Designing a minibinder against CB1 cannabinoid receptor-interacting protein 1

The site on vertebrate CB1 cannabinoid receptor-interacting protein 1 poses a problem of mixed chemistry. Its strands, loops and helical residues present charged side chains, aromatic rings and backbone polar groups close together. A binder must cover nonpolar surface while compensating every polar group it takes away from water.

Target sequence: MGDIPGLVRISVSLRIQPNDGAVYFKVDGQRFGQNRTIKLLTGAKYKIEVSLRPGTVQATTMGIGGVNVPLEEKSRDAQVASYTGIYDTEGVPHTKSGERQPIQVNMQFNDIGVFETVWQVKFYNYHKRDHCQWGNSFGSIEYECKPNETRSLMWINKETFH

Starting binder: PSVDELLDILERENERLARFVERVRREAARARSEREKERLLARYYPRLMRFVRRMDRYFDEAKRQRMTEEQKERLEQLRIFQFNIMDEFSDL

Backbone model:
Amino acid sequence: MGDIPGLVRISVSLRIQPNDGAVYFKVDGQRFGQNRTIKLLTGAKYKIEVSLRPGTVQATTMGIGGVNVPLEEKSRDAQVASYTGIYDTEGVPHTKSGERQPIQVNMQFNDIGVFETVWQVKFYNYHKRDHCQWGNSFGSIEYECKPNETRSLMWINKETFH
Amino acid sequence: PSVDELLDILERENERLARFVERVRREAARARSEREKERLLARYYPRLMRFVRRMDRYFDEAKRQRMTEEQKERLEQLRIFQFNIMDEFSDL
């Protein structure tokens, strides 16, 4: 019987390839509930880095918007485990004017259940790539999570953009 | 200028930016084709960016000074307002 951590921290970062470029978000106005909308390009590749704390936590798969993101372990010690993957937005249509797209994000773990959240995203065509940068850059999104007793899912206590 | 003066300037600049984008929106609505609209928006883009760059200088100056928590929150809200106006332009 292995101990289940009482708290799991999940950090997810996105960098647009090939130059590891920053990704941006904006805080929406009152009409959209002041949510943070992540701004992404269609037809682009995003390097995904996932850090899990404590380092005993093991991820197996990740999904973003129905796209499978295979995770490859980069490093692990007692304090943190790190993974990398590629999110490819090829074939994703741009977001229509005035709209936001809720994107399902999930991550499977060994023995502690499933992480699930929804990102609000706006997808831009390449010719509007300048508009895609009108916002705040961020390095990562951090989730403070608590696995439930049945090990079927994690409750998210806190989400922070860094 | 003091932090409060910078915040007042940014508020007035946001009001001017909102009015500018509203005028662009109205002119774009009168365009007879998508191509005409695109050319119109391209002509206004440098002017939009002039507003934004000027405001960036004020934002940066305010950040260099000591701010109360109330002033920090006001500065944050002014930036959020600015980005939402820019999003309205982007959606034209």

All structures here are computed, and each change in binding reflects how a structure prediction model rates the interface, not a measurement.

At the start, the binder's second helix meets the target's Trp134 through Tyr45, Leu48 and Met49, while its third helix supplies the remaining contacts. Substitutions are always in the binder. Each mutant is built on, and compared with, the reference: the best design so far.

1. Problem: What does p.Phe81Glu+p.Asp87Glu do to the starting design? Solution: It is predicted to bind better and becomes the reference. Both positions lie in the third helix, and residue 81 has no lasting target contact before or after. Asp87 rests against the target's Lys26 and forms a salt bridge with Lys122. Glu87 keeps these contacts, adds a salt bridge with Lys39 and hydrogen-bonds to Tyr124. Its extra methylene probably brings the carboxylate within reach of these partners, although the two substitutions are not tested separately.

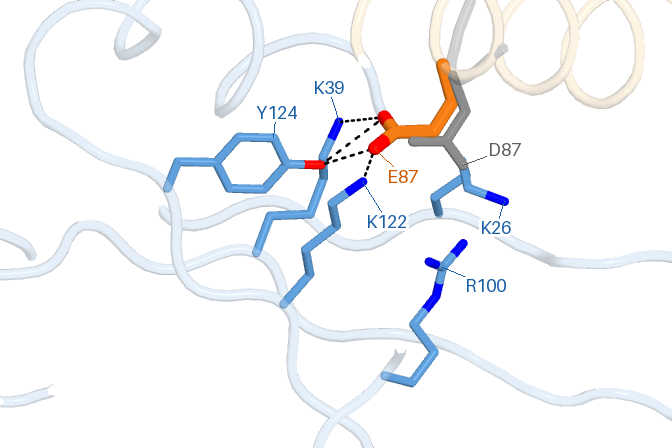
The binder's p.Asp87Glu beside the target's Lys26, Lys39, Lys122 and Tyr124, with the old side chain gray, the new one orange and target residues blue. Here and below, any dashes link polar atoms that lie close in one sampled model; only those that persist from model to model count as bonds in the text.

2. Problem: How does p.Glu87Ala fare? Solution: The modelled interaction gets much weaker, and the reference stays. The binder can no longer be placed reliably on the target. A methyl group cannot reproduce the salt bridges to the target's Lys39 and Lys122 or the hydrogen bond to Tyr124, which suggests that this polar network anchors the third helix.

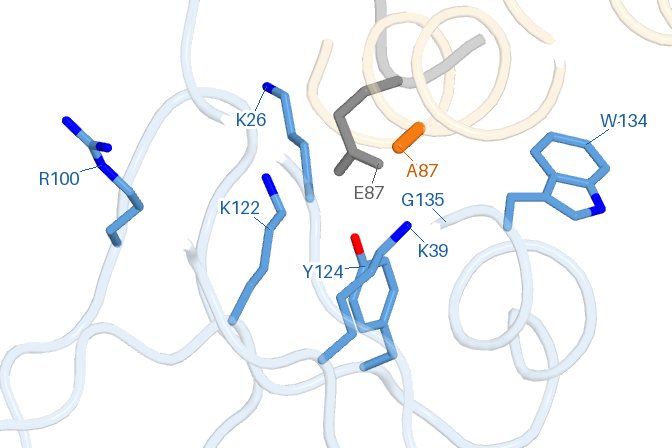
Close-up of p.Glu87Ala with the target's Lys26, Lys39, Lys122 and Tyr124.

3. Problem: What follows from p.Met86Ile+p.Glu87Ala? Solution: This mutant is predicted to bind far worse and is dropped. No dependable binding geometry emerges. In the reference, the binder's Met86 lies against the target's Trp134, and isoleucine is shorter and less flexible. However, Ala87 alone already produces such a loss, so little can be learned about Ile86.

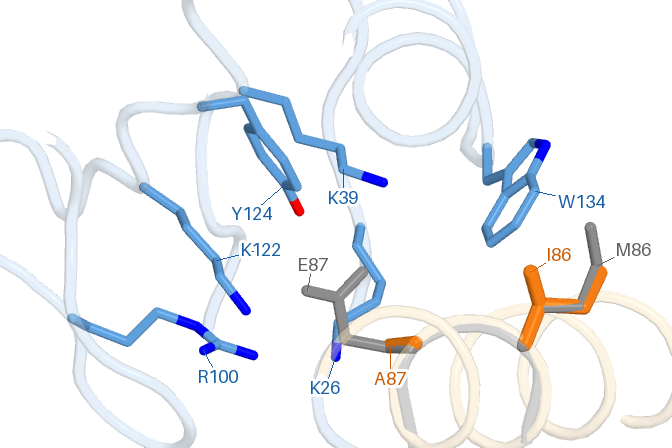
The p.Met86Ile+p.Glu87Ala mutant laid onto the earlier design's pose, with the target's Lys39, Lys122, Tyr124 and Trp134.

4. Problem: What is the effect of p.Leu7Gln+p.Phe83Leu? Solution: The pair is predicted to strengthen binding, and both substitutions enter the reference. Residue 7, in the first helix, makes no persistent target contact in either form. In the third helix, Phe83 touches the target's Lys26, Trp134 and Gly135, whereas Leu83 retains only Trp134 and Gly135. The binder's Ser90 also loses contact with Trp134. A smaller hydrophobic group may let the helix settle more comfortably, but the contacts do not explain the gain, and Gln7 may contribute.

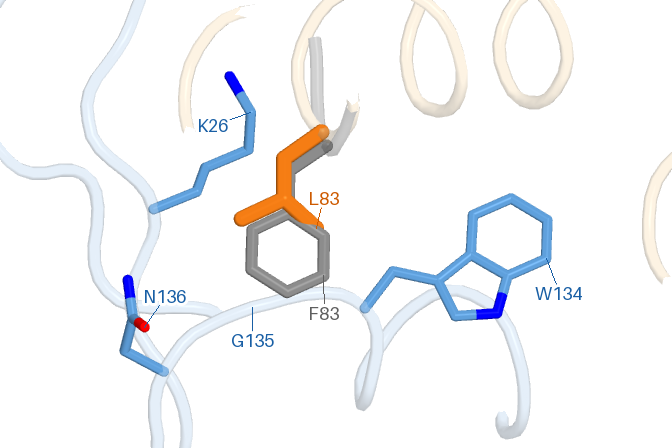
Close-up of p.Phe83Leu with the target's Lys26, Trp134 and Gly135.

5. Problem: How does the interface respond to p.Met49Gln+p.Met86Asp? Solution: Predicted binding weakens sharply, so neither substitution is kept. The binder's position becomes uncertain. The two methionines, from the second and third helices, both contact the target's Trp134 in the reference. An amide and a carboxylate are probably poor replacements, since covering the indole ring would cost them their hydration. Either or both could be responsible.

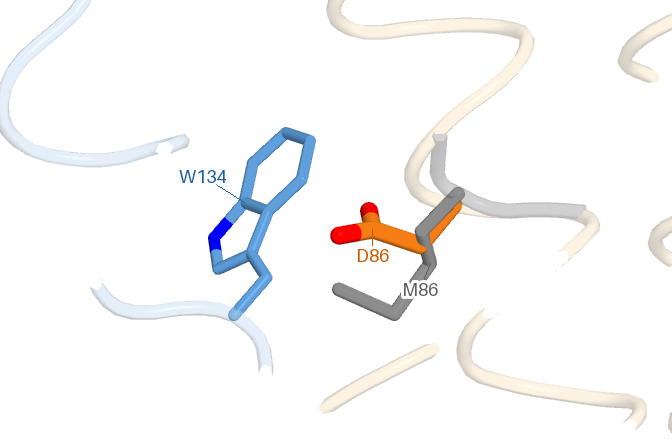
The p.Met86Asp substitution beside the target's Trp134, with the mutant laid onto the earlier design's pose.

6. Problem: What happens with p.Ile80Gln+p.Leu83Phe? Solution: The mutant is predicted to bind worse and is set aside. Ile80, in the third helix, makes a nonpolar contact with the target's Val27. Gln80 still touches Val27 and adds hydrogen bonds to its backbone and to Asn136. Phe83, like leucine, meets Trp134 and Gly135. The new hydrogen bonds may merely replace bonds to water, or the restored phenylalanine may fit less well, consistent with mutant 4. Additional contacts do not guarantee a better design.

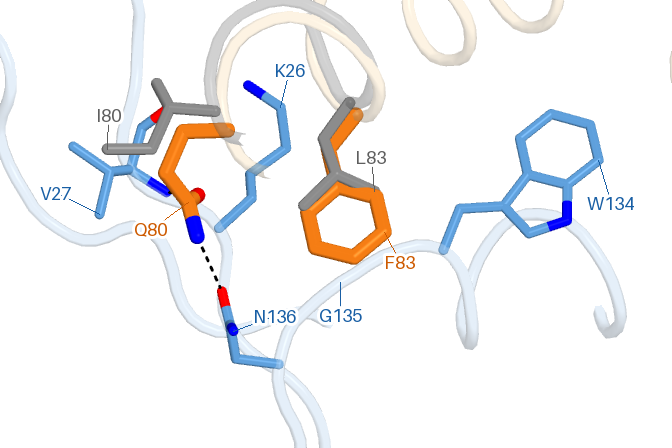
Close-up of p.Ile80Gln+p.Leu83Phe with the target's Val27, Trp134, Gly135 and Asn136.

7. Problem: Where does p.Asn84Lys+p.Glu87Gln lead? Solution: It is predicted to weaken binding greatly, leaving the reference unchanged. No trustworthy arrangement of the complex is found. Asn84, in the third helix, hydrogen-bonds to the target's Lys26 and to the backbone of Val27 and Gly29. Lysine would bring a positive charge near Lys26, while Gln87 removes the charge that pairs with Lys39 and Lys122. Both plausibly conflict with this basic surface, though their shares are unknown.

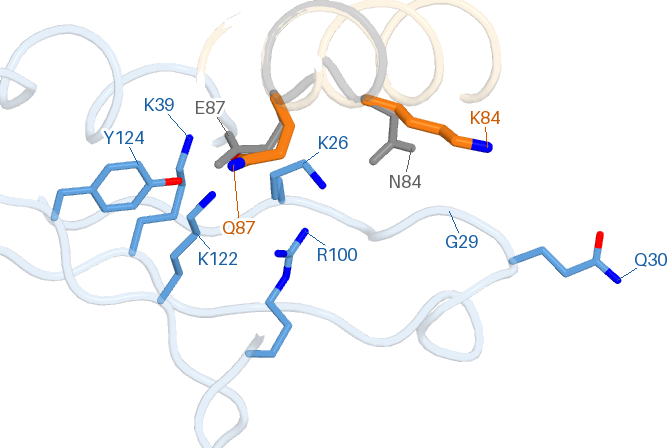
The p.Asn84Lys+p.Glu87Gln mutant laid onto the earlier design's pose, with the target's Lys26, Gly29, Lys39 and Lys122.

8. Problem: What comes of p.Asp91Glu? Solution: The modelled interaction becomes far weaker, and Asp91 stays. At the end of the third helix, Asp91 forms a salt bridge with the target's Lys122 and a hydrogen bond to the backbone of Gly98, while its own backbone bonds to Ser97. Glu91 keeps the Lys122 and Gly98 interactions but bonds to Ser97 through its side chain instead. Such similar contacts hardly account for so large a loss. Perhaps the longer side chain disturbs the spacing between helix and loop.

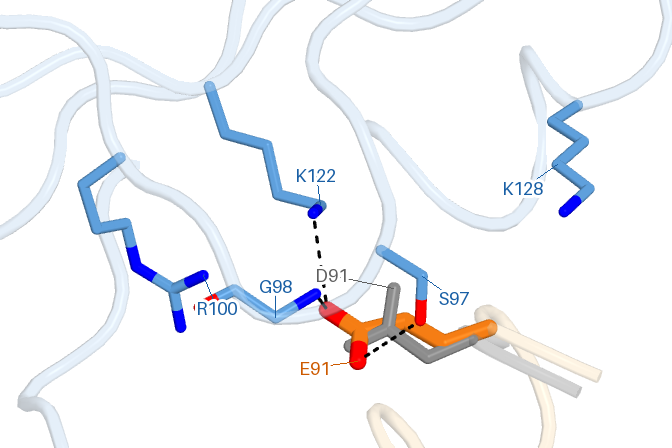
Close-up of p.Asp91Glu with the target's Ser97, Gly98 and Lys122.

9. Problem: What does p.Asn84Asp change? Solution: This mutant is predicted to bind better and takes over as the reference. The hydrogen bond to the target's Lys26 becomes a salt bridge. Asp84 keeps the bond to the Gly29 backbone, gives up the one to Val27, and nestles against Gly29, Arg31 and Phe32. Nearby, the binder's Glu87 and Glu88 now touch Phe32, and Glu88 pairs with Arg31. Adding charge with almost no change in size appears to draw this loop into the interface, outweighing any repulsion from the target's neighbouring Asp28.

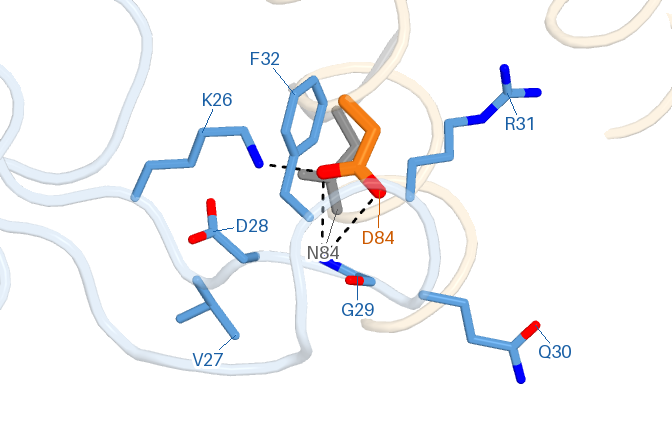
Close-up of p.Asn84Asp with the target's Lys26, Asp28, Gly29, Arg31 and Phe32.

10. Problem: How does p.Leu83Val+p.Phe89Trp compare? Solution: Binding is predicted to be much worse, and the pair is discarded. Val83 touches the target's Lys26 and Gly135 but loses leucine's contact with Trp134. Farther along the third helix, Trp89 lies against Trp134, which Phe89 only grazes. The binder's Asp84 also loses its Gly29 hydrogen bond and Phe32 contact, and moves away from Asp28. Shorter valine, bulkier tryptophan or both may shift the helix out of its preferred position.

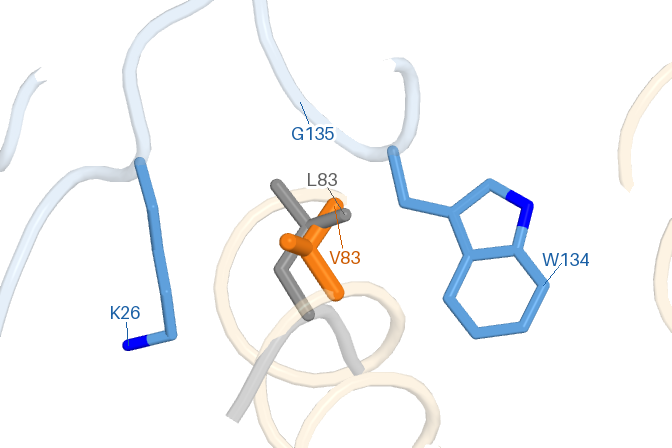
Close-up of p.Leu83Val with the target's Lys26, Trp134 and Gly135.

11. Problem: What is the result of p.Asp84Tyr? Solution: Tyrosine is predicted to weaken binding severely and is not retained. The model finds no convincing placement for the binder. The substitution removes the salt bridge to the target's Lys26 and introduces a large ring where aspartate fits against Gly29, Arg31 and Phe32. Because neutral Asn84 supports a complex in earlier designs, bulk probably matters beyond the lost charge.

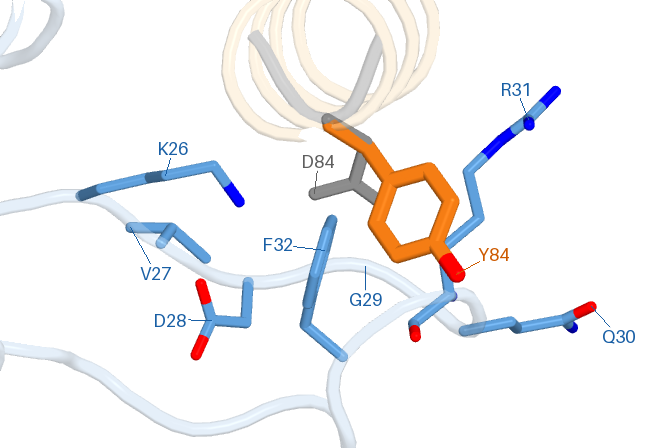
The p.Asp84Tyr mutant laid onto the earlier design's pose, with the target's Lys26, Gly29, Arg31 and Phe32.

12. Problem: What about p.Asp84Phe+p.Ser90Gln? Solution: The modelled interaction is far weaker, so the reference holds. The binding geometry is left unresolved. Phenylalanine likely shares tyrosine's size problem and cannot hydrogen-bond to the target's Gly29. Near the end of the third helix, Ser90 hydrogen-bonds to the target's His131 and, through its backbone, to Lys128. Glutamine may be too long there, but this pair cannot establish that.

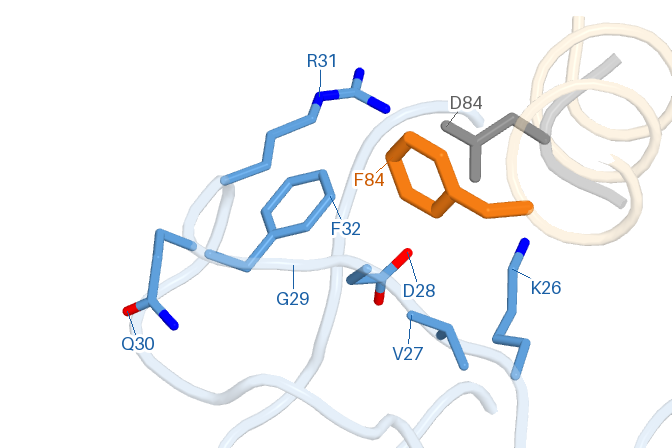
Close-up of p.Asp84Phe with the target's Lys26, Gly29, Arg31 and Phe32.

13. Problem: How does p.Leu48Arg+p.Leu83Ile perform? Solution: It is predicted to bind far worse and goes no further. There is no reliable complex to inspect. In the reference, both leucines contact the target's Trp134, and Leu83 also meets Gly135. Arginine brings charge to a nonpolar contact on the second helix, while isoleucine, like valine, branches next to the backbone and may fit poorly. Neither effect is isolated.

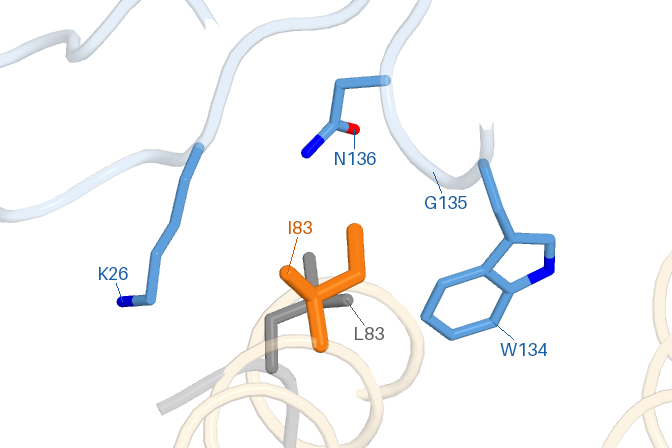
Close-up of p.Leu83Ile with the target's Lys26, Trp134 and Gly135.

14. Problem: What does p.Glu87Asp+p.Asp91Asn produce? Solution: Predicted binding drops steeply, and both substitutions are rejected. Asp87 keeps the salt bridge to the target's Lys122 and gains one to Arg100, but loses Lys39 and Tyr124. Asn91 only brushes Ser97, Lys122 and Lys128, without aspartate's salt bridge or hydrogen bonds. The binder's Phe89 gains contact with His131, evidently too little to compensate. Shortened reach at 87 and lost charge at 91 probably both contribute.

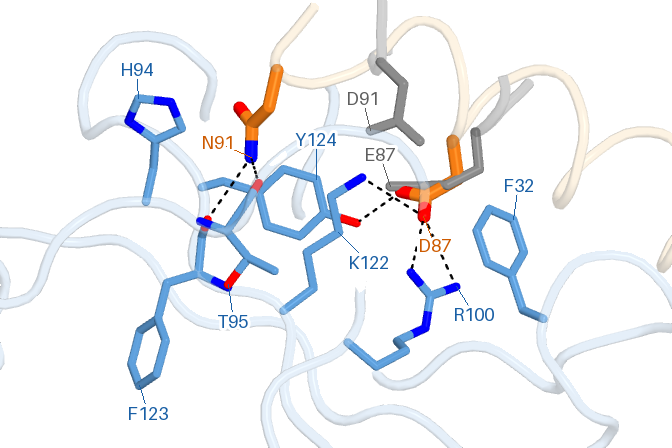
Close-up of p.Glu87Asp+p.Asp91Asn with the target's Phe32, Arg100, Lys122 and Tyr124.

15. Problem: What effect does p.Ser90Leu have? Solution: The modelled interaction weakens greatly, and Ser90 remains. The binder has no well-defined position on the target. Serine sits against the target's His131 and offers it a hydroxyl. Leucine cannot make that hydrogen bond, and its bulk may displace the backbone from the target's Lys128. Together with Gln90, this suggests a need for a small polar residue.

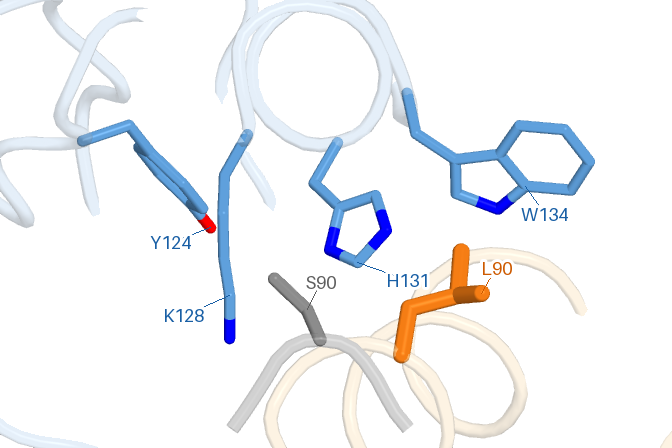
Close-up of p.Ser90Leu with the target's Tyr124, Lys128, His131 and Trp134.

The best design overall is mutant 9, which carries p.Leu7Gln+p.Phe81Glu+p.Phe83Leu+p.Asn84Asp+p.Asp87Glu. It is predicted to bind far better than the start, with a confidently modelled interface.

Final binder: PSVDELQDILERENERLARFVERVRREAARARSEREKERLLARYYPRLMRFVRRMDRYFDEAKRQRMTEEQKERLEQLRIEQLDIMEEFSDL

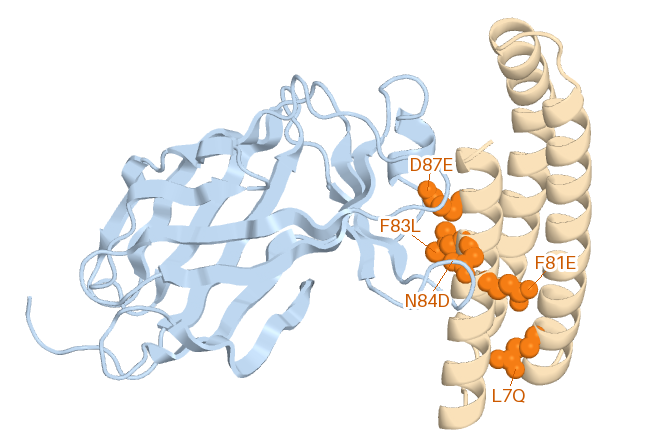
The whole final complex, with the target pale blue, the binder pale orange and the side chains that differ from the start as orange spheres.

For this target, the predictions favor a third helix bearing carboxylates of the appropriate length. The binder's Asp84 faces the target's Lys26 and the Gly29 loop, Glu87 reaches Lys39, Lys122 and Tyr124, and Asp91 meets Lys122, Ser97 and Gly98. Glu88 adds a pairing with Arg31, and small, polar Ser90 suits His131. They also favor a hydrophobic cover for the target's Trp134, supplied by Tyr45, Leu48, Leu83 and Met86, with Ile80 against Val27, although that evidence comes from paired substitutions or contacts alone.

The predictions argue against large side chains at binder positions 84 and 90, removing the carboxylate at 87, and lengthening the one at 91. More tentatively, they disfavor neutralizing Asp91, placing valine or isoleucine at 83, and replacing the aliphatic residues around the target's Trp134 with charged or polar ones.